# Nanobody substitutions against an actinomycete Hsp90 ATPase activator homologue

The target was an Actinomycetes protein annotated as containing an Activator of Hsp90 ATPase homologue 1/2-like C-terminal domain; the sequence may cover only one domain.

Target sequence: MTTTPSGFFQRRAEGPAVSFQRTFRAPAADVWDAITESDRLARWIGYWTGDPADGHVQFTMNAEGDENMTPARYDIRRCEPPTVLQVHTTDDFGTWDLIAELTEVEGVTTLTLSQIIDDVATIENTGPGWEYYLDRLVAAATGADPELIDFDDYYPAQQAYYLGIQQEVVDAG

The binder was a nanobody (VHH), numbered sequentially rather than by an antibody scheme.

Starting design: QVQLVETGGGLVQPGGSLRLSCTASGFDVKFKTMTWYRQAPGKQRELVAVISAFFNRRNYTDSVRGRFTISRDNTKNMVYLQMNSLKPEDTAVYYCNVKKYDSWGQGTQVTVSS

Co-folded model of the target and the binder:
């Protein structure tokens, strides 16, 4: 498995971000379902419960540990199907602002996932982490087995790249 | 060889604090999901706290949320469990676990009693 890092620094209206892109030969609505329907999301990162109409869901990651853990509350800041989802959570050690954007051109959908950066020191870990999870998404969407993707292929191999991105964010700041 | 060694247990009065330490060898804690479990006499082992591999997300069982904090020191290759506002029901043997290798330490006894 080739693990070529591609995350990039982006200034956004919401703040400085590290962004990642993946492309799918599929309509935006199909990619949207893969990142928003609980049983589809569960194939690559985790699942949610609750009613999105309440403005939040309870999210449980299922690729890193014990599913018996207490779910995390994720607030839905924007939801404009099938093109924009923004979610937000705060835990004891930080804030997570994630923006997913879909653009479809001639049957190809590009997903851009952006994490708004609160603490630049996290980029070294979260950069390879999102590369890993987004490759699991692509595997799930294309009929491959996400469980064959091993995080050990992403770190330390991608460390230098994301330390470089970290420096870009610091320099811009 | 993967090895985990827990330390820091002891006897403490209700309302007190303890910090448990887990020293890891044979792997880097930075790259792994690390978990604290506990087992009280006659009960099943239960999850207490987890810290995820690369998002550093922390989660806790409901009975300890707000009182216990999991953390790690990648330089020392250690994982900690800071336990505040201890209650008699926190009395248990506490175990450190690394999910990837399903490996456990021998545990450290925490006793909360007057």
């Amino acid at each position: 498995m080739t693990t070529t890092p591609s995350g990039f620094f982006q200034r956004r209206a919401e703040g400085p971000a590290v962004s990642f892109q993946r492309t799918f030969r599929a309509p935006a609505a199909d990619v949207w379902d893969a990142i928003t329907e609980s049983d589809r999301l569960a194939r690559w990162i985790g699942y949610w419960t609750g009613d999105p109409a309440d403005g939040h869901v309870q999210f449980t990651m299922n690729a890193e540990g014990d599913e018996n853990m207490t779910p995390a509350r994720y607030d839905i800041r924007r939801c404009e199907p099938p093109t924009v989802l923004q979610v937000h959570t705060t835990d004891d050690f930080g804030t997570w602002d994630l923006i997913a954007e879909l653009t479809e051109v001639e049957g190809v959908t590009t997903l851009t996932l952006s994490q708004i950066i609160d603490d630049v020191a996290t980029i070294e870990n979260t950069g390879p982490g999102w590369e890993y999870y987004l490759d699991r998404l692509v595997a799930a969407a294309t009929g491959a087995d996400p469980e064959l993707i091993d995080f050990d292929d992403y770190y330390p191999a991608q460390q230098a790249y994301y330390l470089g991105i970290q420096q870009e964010v610091v320099d811009a700041g | 060889q993967v090895q985990l060694v827990e330390t820091g247990g002891g006897l403490v009065q209700p309302g007190g604090s303890l910090r448990l330490s887990c020293t890891a060898s044979g792997f880097d804690v930075k790259f792994k999901t690390m978990t604290w479990y506990r087992q009280a006499p006659g009960k099943q082992r239960e999850l207490v706290a987890v810290i995820s591999a690369f998002f550093n997300r922390r989660n806790y069982t409901d009975s300890v949320r707000g009182r216990f904090t999991i953390s790690r020191d990648n330089t020392k290759n250690m994982v900690y469990l800071q336990m505040n506002s201890l209650k008699p029901e926190d009395t248990a043997v506490y175990y450190c676990n690394v999910k990837k290798y399903d490996s456990w330490g021998q545990g450290t006894q925490v006793t909360v009693s007057s």

The site on the target combined hydrophobic residues from strands (M61, W96) and a helix (W130, Y133) with an acidic stretch from E64 to T70. Nearby lay F93, E124, N125, D150, D152 and Y155.

All structures and effects described here came from computation, not from laboratory measurement. Each variant was made from and compared with the working design, the best so far, and its substitutions were dropped unless noted.

## K30S

In CDR1, K30 formed a salt bridge with target E124 and a hydrogen bond to target Y155. With serine there, predicted binding was essentially unchanged. S30 only rested against Y155, suggesting that the salt bridge was dispensable.

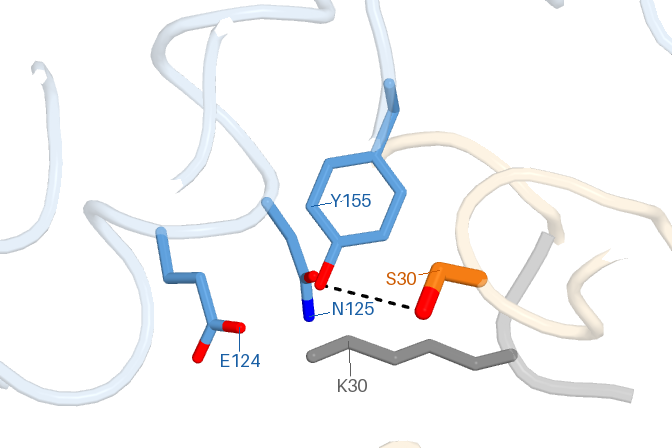
K30S near target E124, N125 and Y155, with the old side chain gray, the new one orange and target residues blue. In every panel, a dashed line is a polar contact in that particular model; the discussion ignores those that don't recur across predictions.

## R57F and K100Y

R57 in CDR2 lay against target W96, while K100 in CDR3 paired with target D150 and D152. Computed binding went down sharply. The variant could not be placed reliably on the target. Losing positive charges beside an acidic surface may have mattered, but neither substitution was isolated.

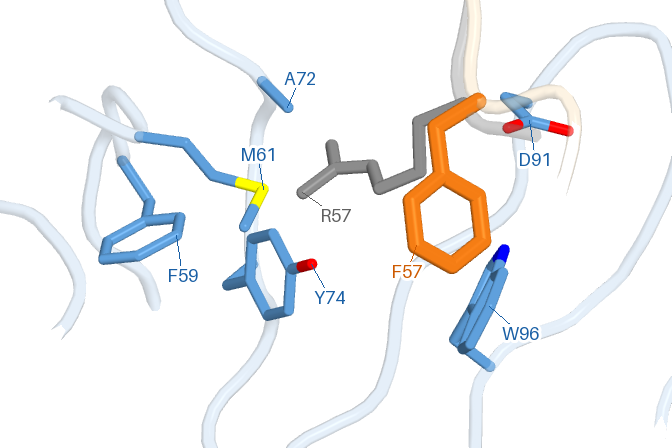
R57F, overlaid on the earlier design's pose, near target M61, A72, D91 and W96.

## N59D

N59 in CDR2 touched target M69 and T70. Aspartate improved predicted binding, and this variant became the working design. D59 kept those contacts and added hydrogen bonds to the side chain and backbone of T70, probably because a carboxylate is a stronger acceptor than an amide. Binder Y101 also gained a hydrogen bond to target D152.

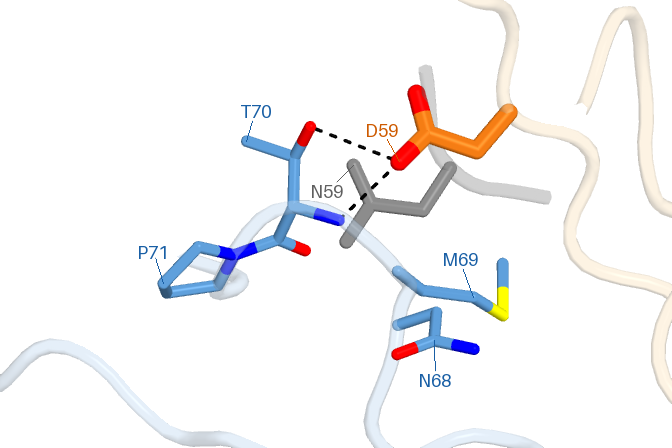
N59D beside target N68, M69, T70 and P71.

## F31Y and F54M

F31 in CDR1 contacted target E124, N125, F151 and Y155, and F54 in CDR2 met target G129 and Y133. Predicted affinity stayed about level. Y31 touched target Y155 and P156 and hydrogen-bonded to Q159, while M54 spread toward target E64, Y132 and F151. Both positions seemed tolerant in this pose, though opposing effects could have cancelled.

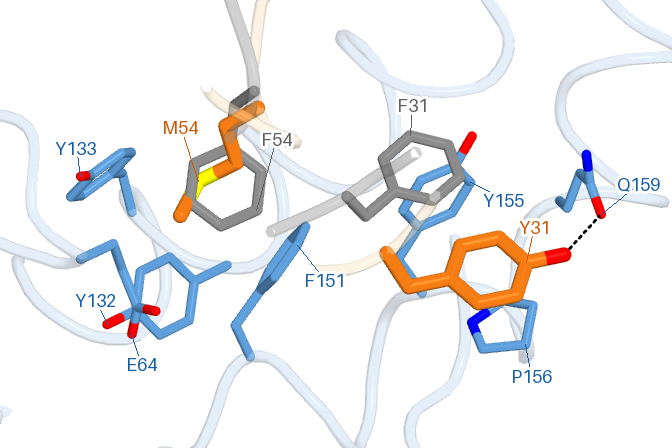
F54M and F31Y with target E64, Y132, Y133, F151, Y155 and Q159.

## R57F and R58Q

In CDR2, R57 touched target M69 and hydrogen-bonded to the T70 backbone, and R58 leaned on target F93. The pair was predicted to diminish binding greatly. No dependable pose emerged. R57F had now appeared in both variants with this result, making it a suspect, although it was never tested alone.

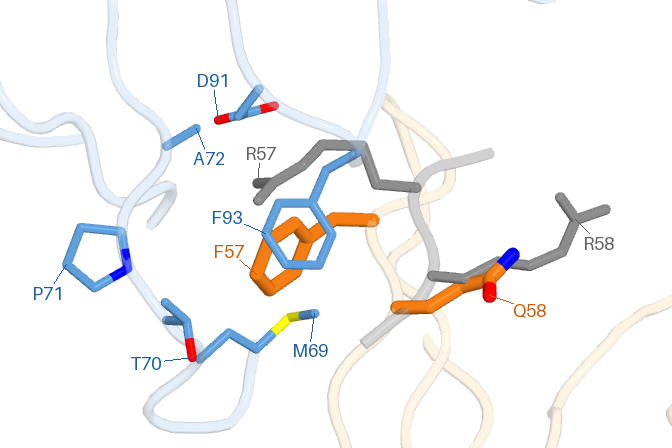
R57F and R58Q near target M69, T70, D91 and F93.

## F55L and R58V

F55 in CDR2 occupied a hydrophobic pocket formed by target M61, W96, T126 and W130, while R58 touched target F93. Predicted affinity increased greatly, and both substitutions entered the working design.

L55 sat against target M61, D66 and M69, and V58 stayed on F93. Binder F54 now filled the pocket, while binder T35 and S52 hydrogen-bonded to target N68 and D66, respectively. The smaller leucine plausibly allowed this rearrangement, but the pair was tested together.

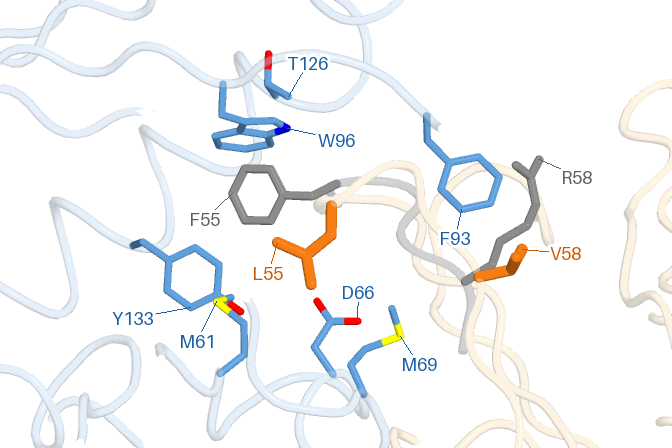
F55L and R58V among target M61, D66, M69, F93 and W96.

## A53K and Y101F

A53 in CDR2 only grazed target N125, and Y101 in CDR3 hydrogen-bonded to target D152. This variant was expected to be a much weaker binder. K53 formed a salt bridge with target D66, but binder F54 lost target W96, T126 and W130, and F101 made no lasting contact. Crowding by lysine, loss of the hydroxyl, or both could have been responsible.

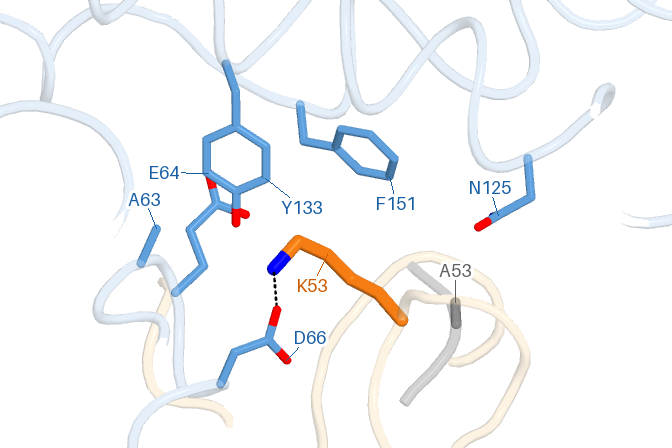
A53K near target E64, D66, N125 and F151.

## F54M and L55F

F54 filled the pocket, touching target M61, W96, T126, G129, W130 and Y133, with L55 alongside on target M61, D66 and M69. Predicted binding was greatly reduced. F55 reclaimed the pocket, M54 moved toward target Y132 and F151, and the hydrogen bonds from binder T33 and T35 to target D66 and N68 disappeared. Apparently it mattered which position supplied the pocket's ring.

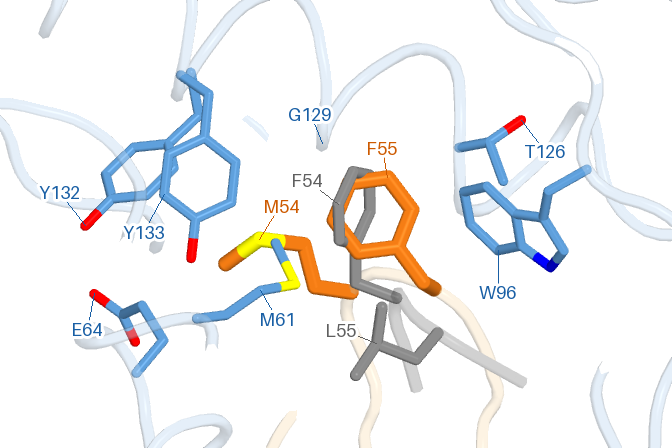
F54M and L55F with target M61, W96, T126, Y132 and Y133.

## F54M and V58R

F54 was seated in the pocket, and V58 rested on target F93. Here computed binding went far down. R58 still touched F93, but M54 reached only target G129 and Y133, and hydrogen bonds to target D66 and N68 were lost. Withdrawal from the pocket was a likely cause.

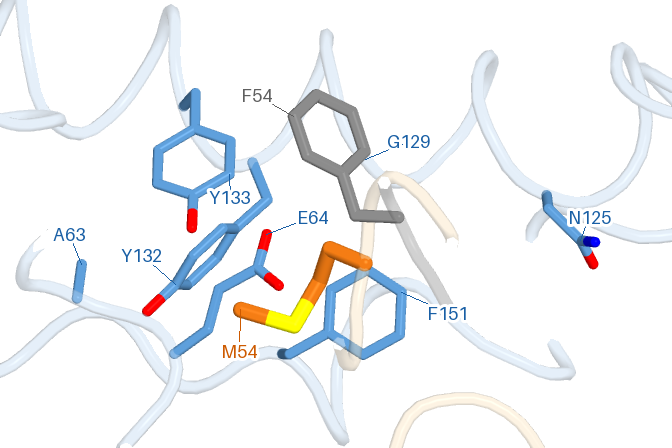
F54M near target E64, G129, Y132 and Y133.

## F54M

This variant changed only F54, the ring lying against target M61, W96 and W130. Predicted affinity decreased steeply. The pose shifted: M54 moved toward target E64, Y132 and F151, and binder L55 toward target W96 and T126. Methionine had been tolerated while F55 held the pocket, but it seemed unable to replace the broad, rigid ring once F54 had that role.

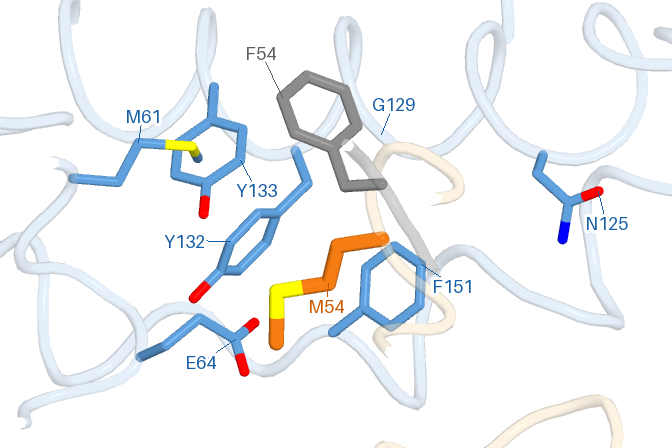
F54M with target M61, E64, Y132, Y133 and F151.

## K30R and D59Y

K30 paired with target E124, and its backbone hydrogen-bonded to target N125; D59 hydrogen-bonded to target T70. Together the substitutions were predicted to diminish binding severely. The model settled on no trustworthy pose. Arginine preserved the charge, so replacing the compact carboxylate with a bulky ring seemed the likelier, though unproven, cause.

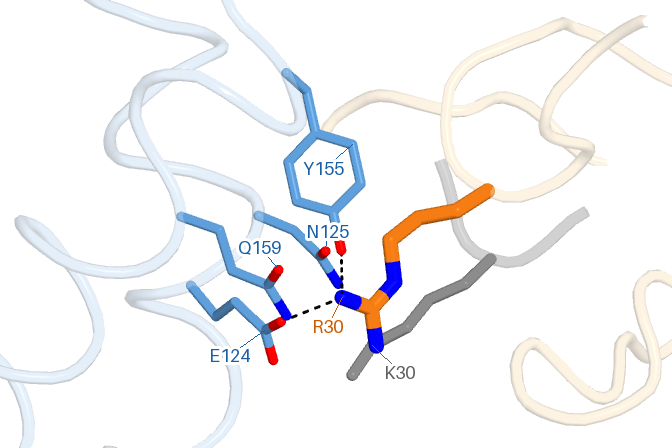
K30R near target E124, N125, Y155 and Q159.

## K30Q and V58R

K30 held its salt bridge to target E124, and V58 touched target F93. Computed binding went up, and the working design took on both substitutions. Q30 hydrogen-bonded to target E124 and N125, as suits an amide that can both donate and accept. R58, the original residue, merely brushed target M69 and F93, while binder L55 gained target W96. The contacts pointed toward Q30 without isolating its effect.

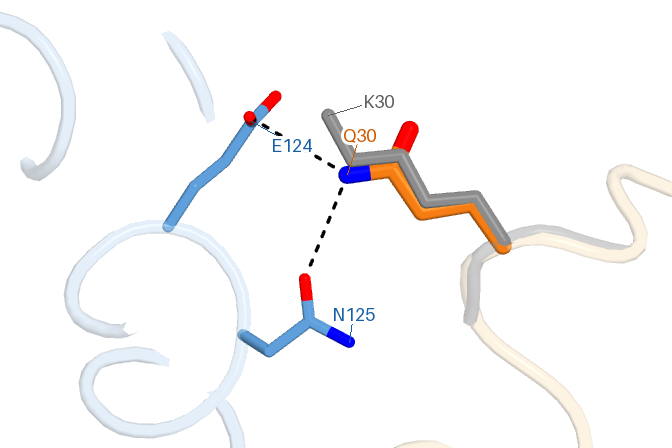
K30Q beside target E124 and N125.

## K100R

K100 formed a salt bridge with target D150. Arginine left predicted binding about the same. R100 paired with target E64 instead, suggesting that either basic side chain could find an acidic partner here.

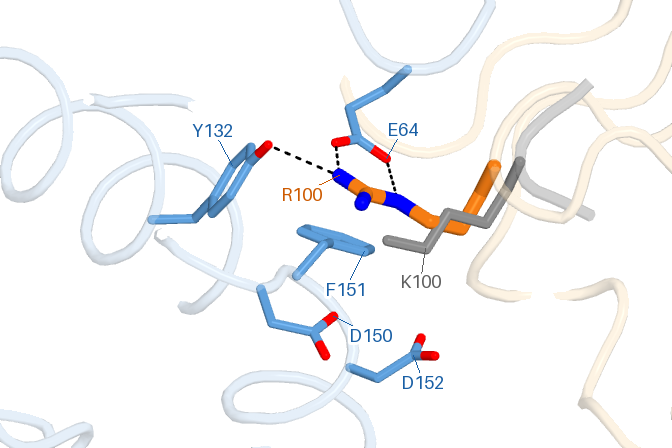
K100R among target E64, D150 and D152.

## Y101D

Y101 hydrogen-bonded to target D152. With aspartate, the nanobody was expected to be a far weaker binder. D101 had no persistent target contact, and binder T35 lost its hydrogen bond to target N68. The short carboxylate probably could not replace the hydroxyl donor and may have been repelled by D152.

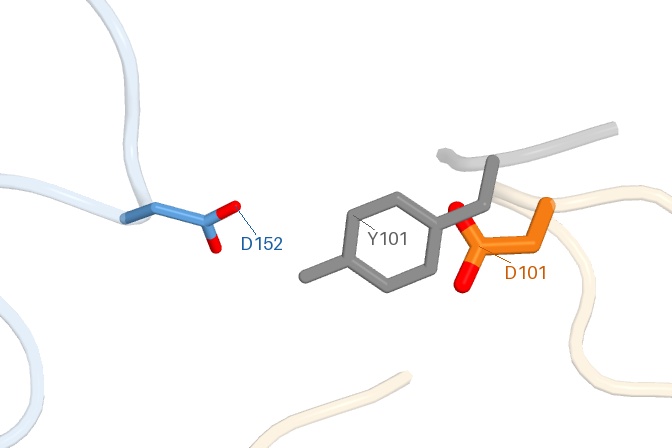
Y101D near target D152.

## K32Y and L55F

K32 in CDR1 formed a salt bridge with target D152, and L55 touched target M61, D66 and W96. Predicted binding was reduced by a wide margin. Y32 met target F151 and only hydrogen-bonded to D152. F55 reached into the pocket as far as target I45 and F59, while binder Q30 lost hydrogen bonds to target E124 and N125. Either the lost charge or the added bulk could have contributed.

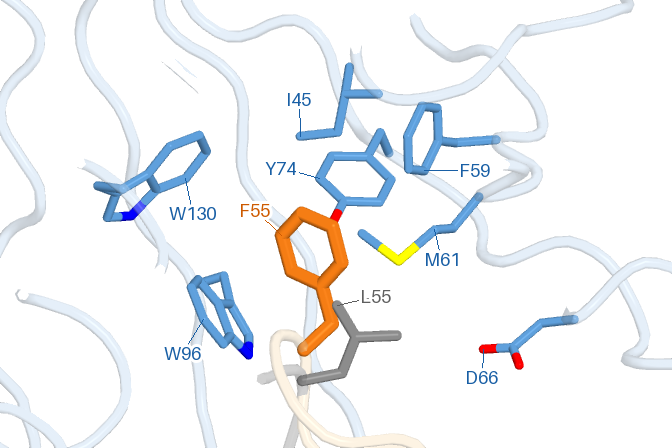
L55F among target I45, F59, M61, W96 and W130.

## R58K and D59N

R58 lightly touched target M69 and F93, and D59 hydrogen-bonded to target T70. Despite the conservative chemistry, predicted affinity decreased greatly. No credible pose was found. Undoing N59D probably contributed, but the starting design had a pose with asparagine, so that explanation was incomplete.

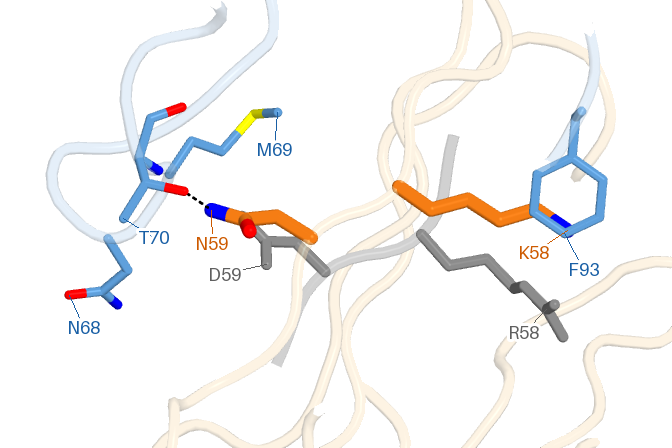
D59N and R58K near target N68, M69, T70 and F93.

## K32R

K32 was paired with target D152. Computed binding went down markedly with arginine. R32 kept the salt bridge and also touched target F151, so the contacts did not explain the loss.

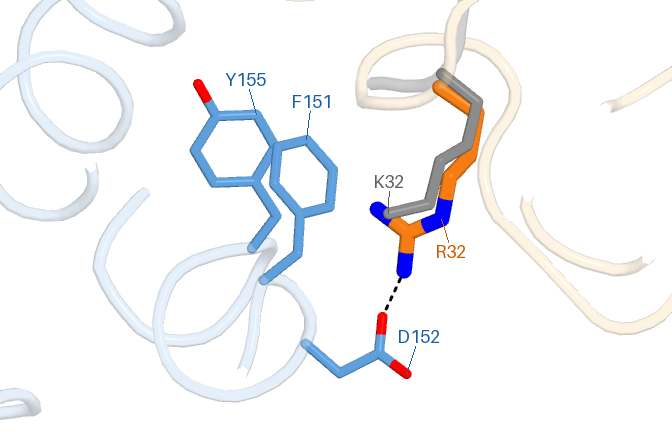
K32R beside target F151, D152 and Y155.

## The final design

The best design overall came from the K30Q and V58R variant and differed from the start by K30Q, F55L and N59D. It was expected to be a much stronger binder than the start, and its interface was modelled with confidence.

Final design: QVQLVETGGGLVQPGGSLRLSCTASGFDVQFKTMTWYRQAPGKQRELVAVISAFLNRRDYTDSVRGRFTISRDNTKNMVYLQMNSLKPEDTAVYYCNVKKYDSWGQGTQVTVSS

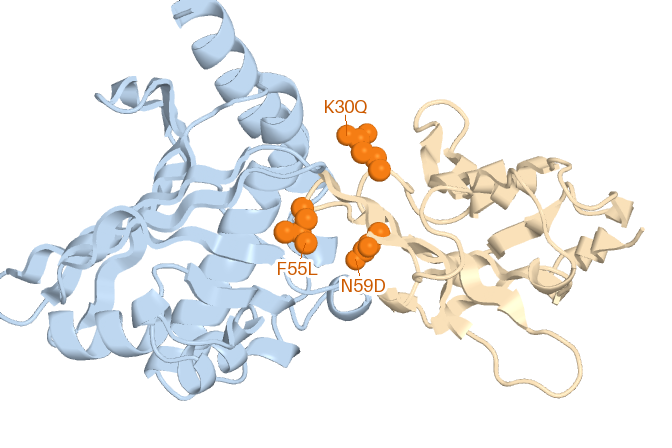
The final complex, with the target pale blue, the binder pale orange and side chains differing from the start as orange spheres.

## What this target wants from a binder

The predictions favored phenylalanine at binder position 54, seated among target M61, W96, W130 and Y133, with the smaller leucine at 55. This arrangement came with hydrogen bonds from binder T33, T35 and S52 to target D66 and N68.

Around that core, they favored aspartate at 59 for target T70, lysine at 32 and tyrosine at 101 for target D152, and probably glutamine at 30 for target E124 and N125. Position 100 accepted lysine or arginine, and position 58 appeared peripheral.

In this arrangement, the predictions disfavored methionine at 54, arginine at 32 and aspartate at 101. Phenylalanine at 55 or 57, lysine at 53 and tyrosine at 59 also appeared in much weaker predicted binders, though only in paired substitutions. Extra contacts did not ensure better computed binding, particularly when they came with F54 leaving its pocket.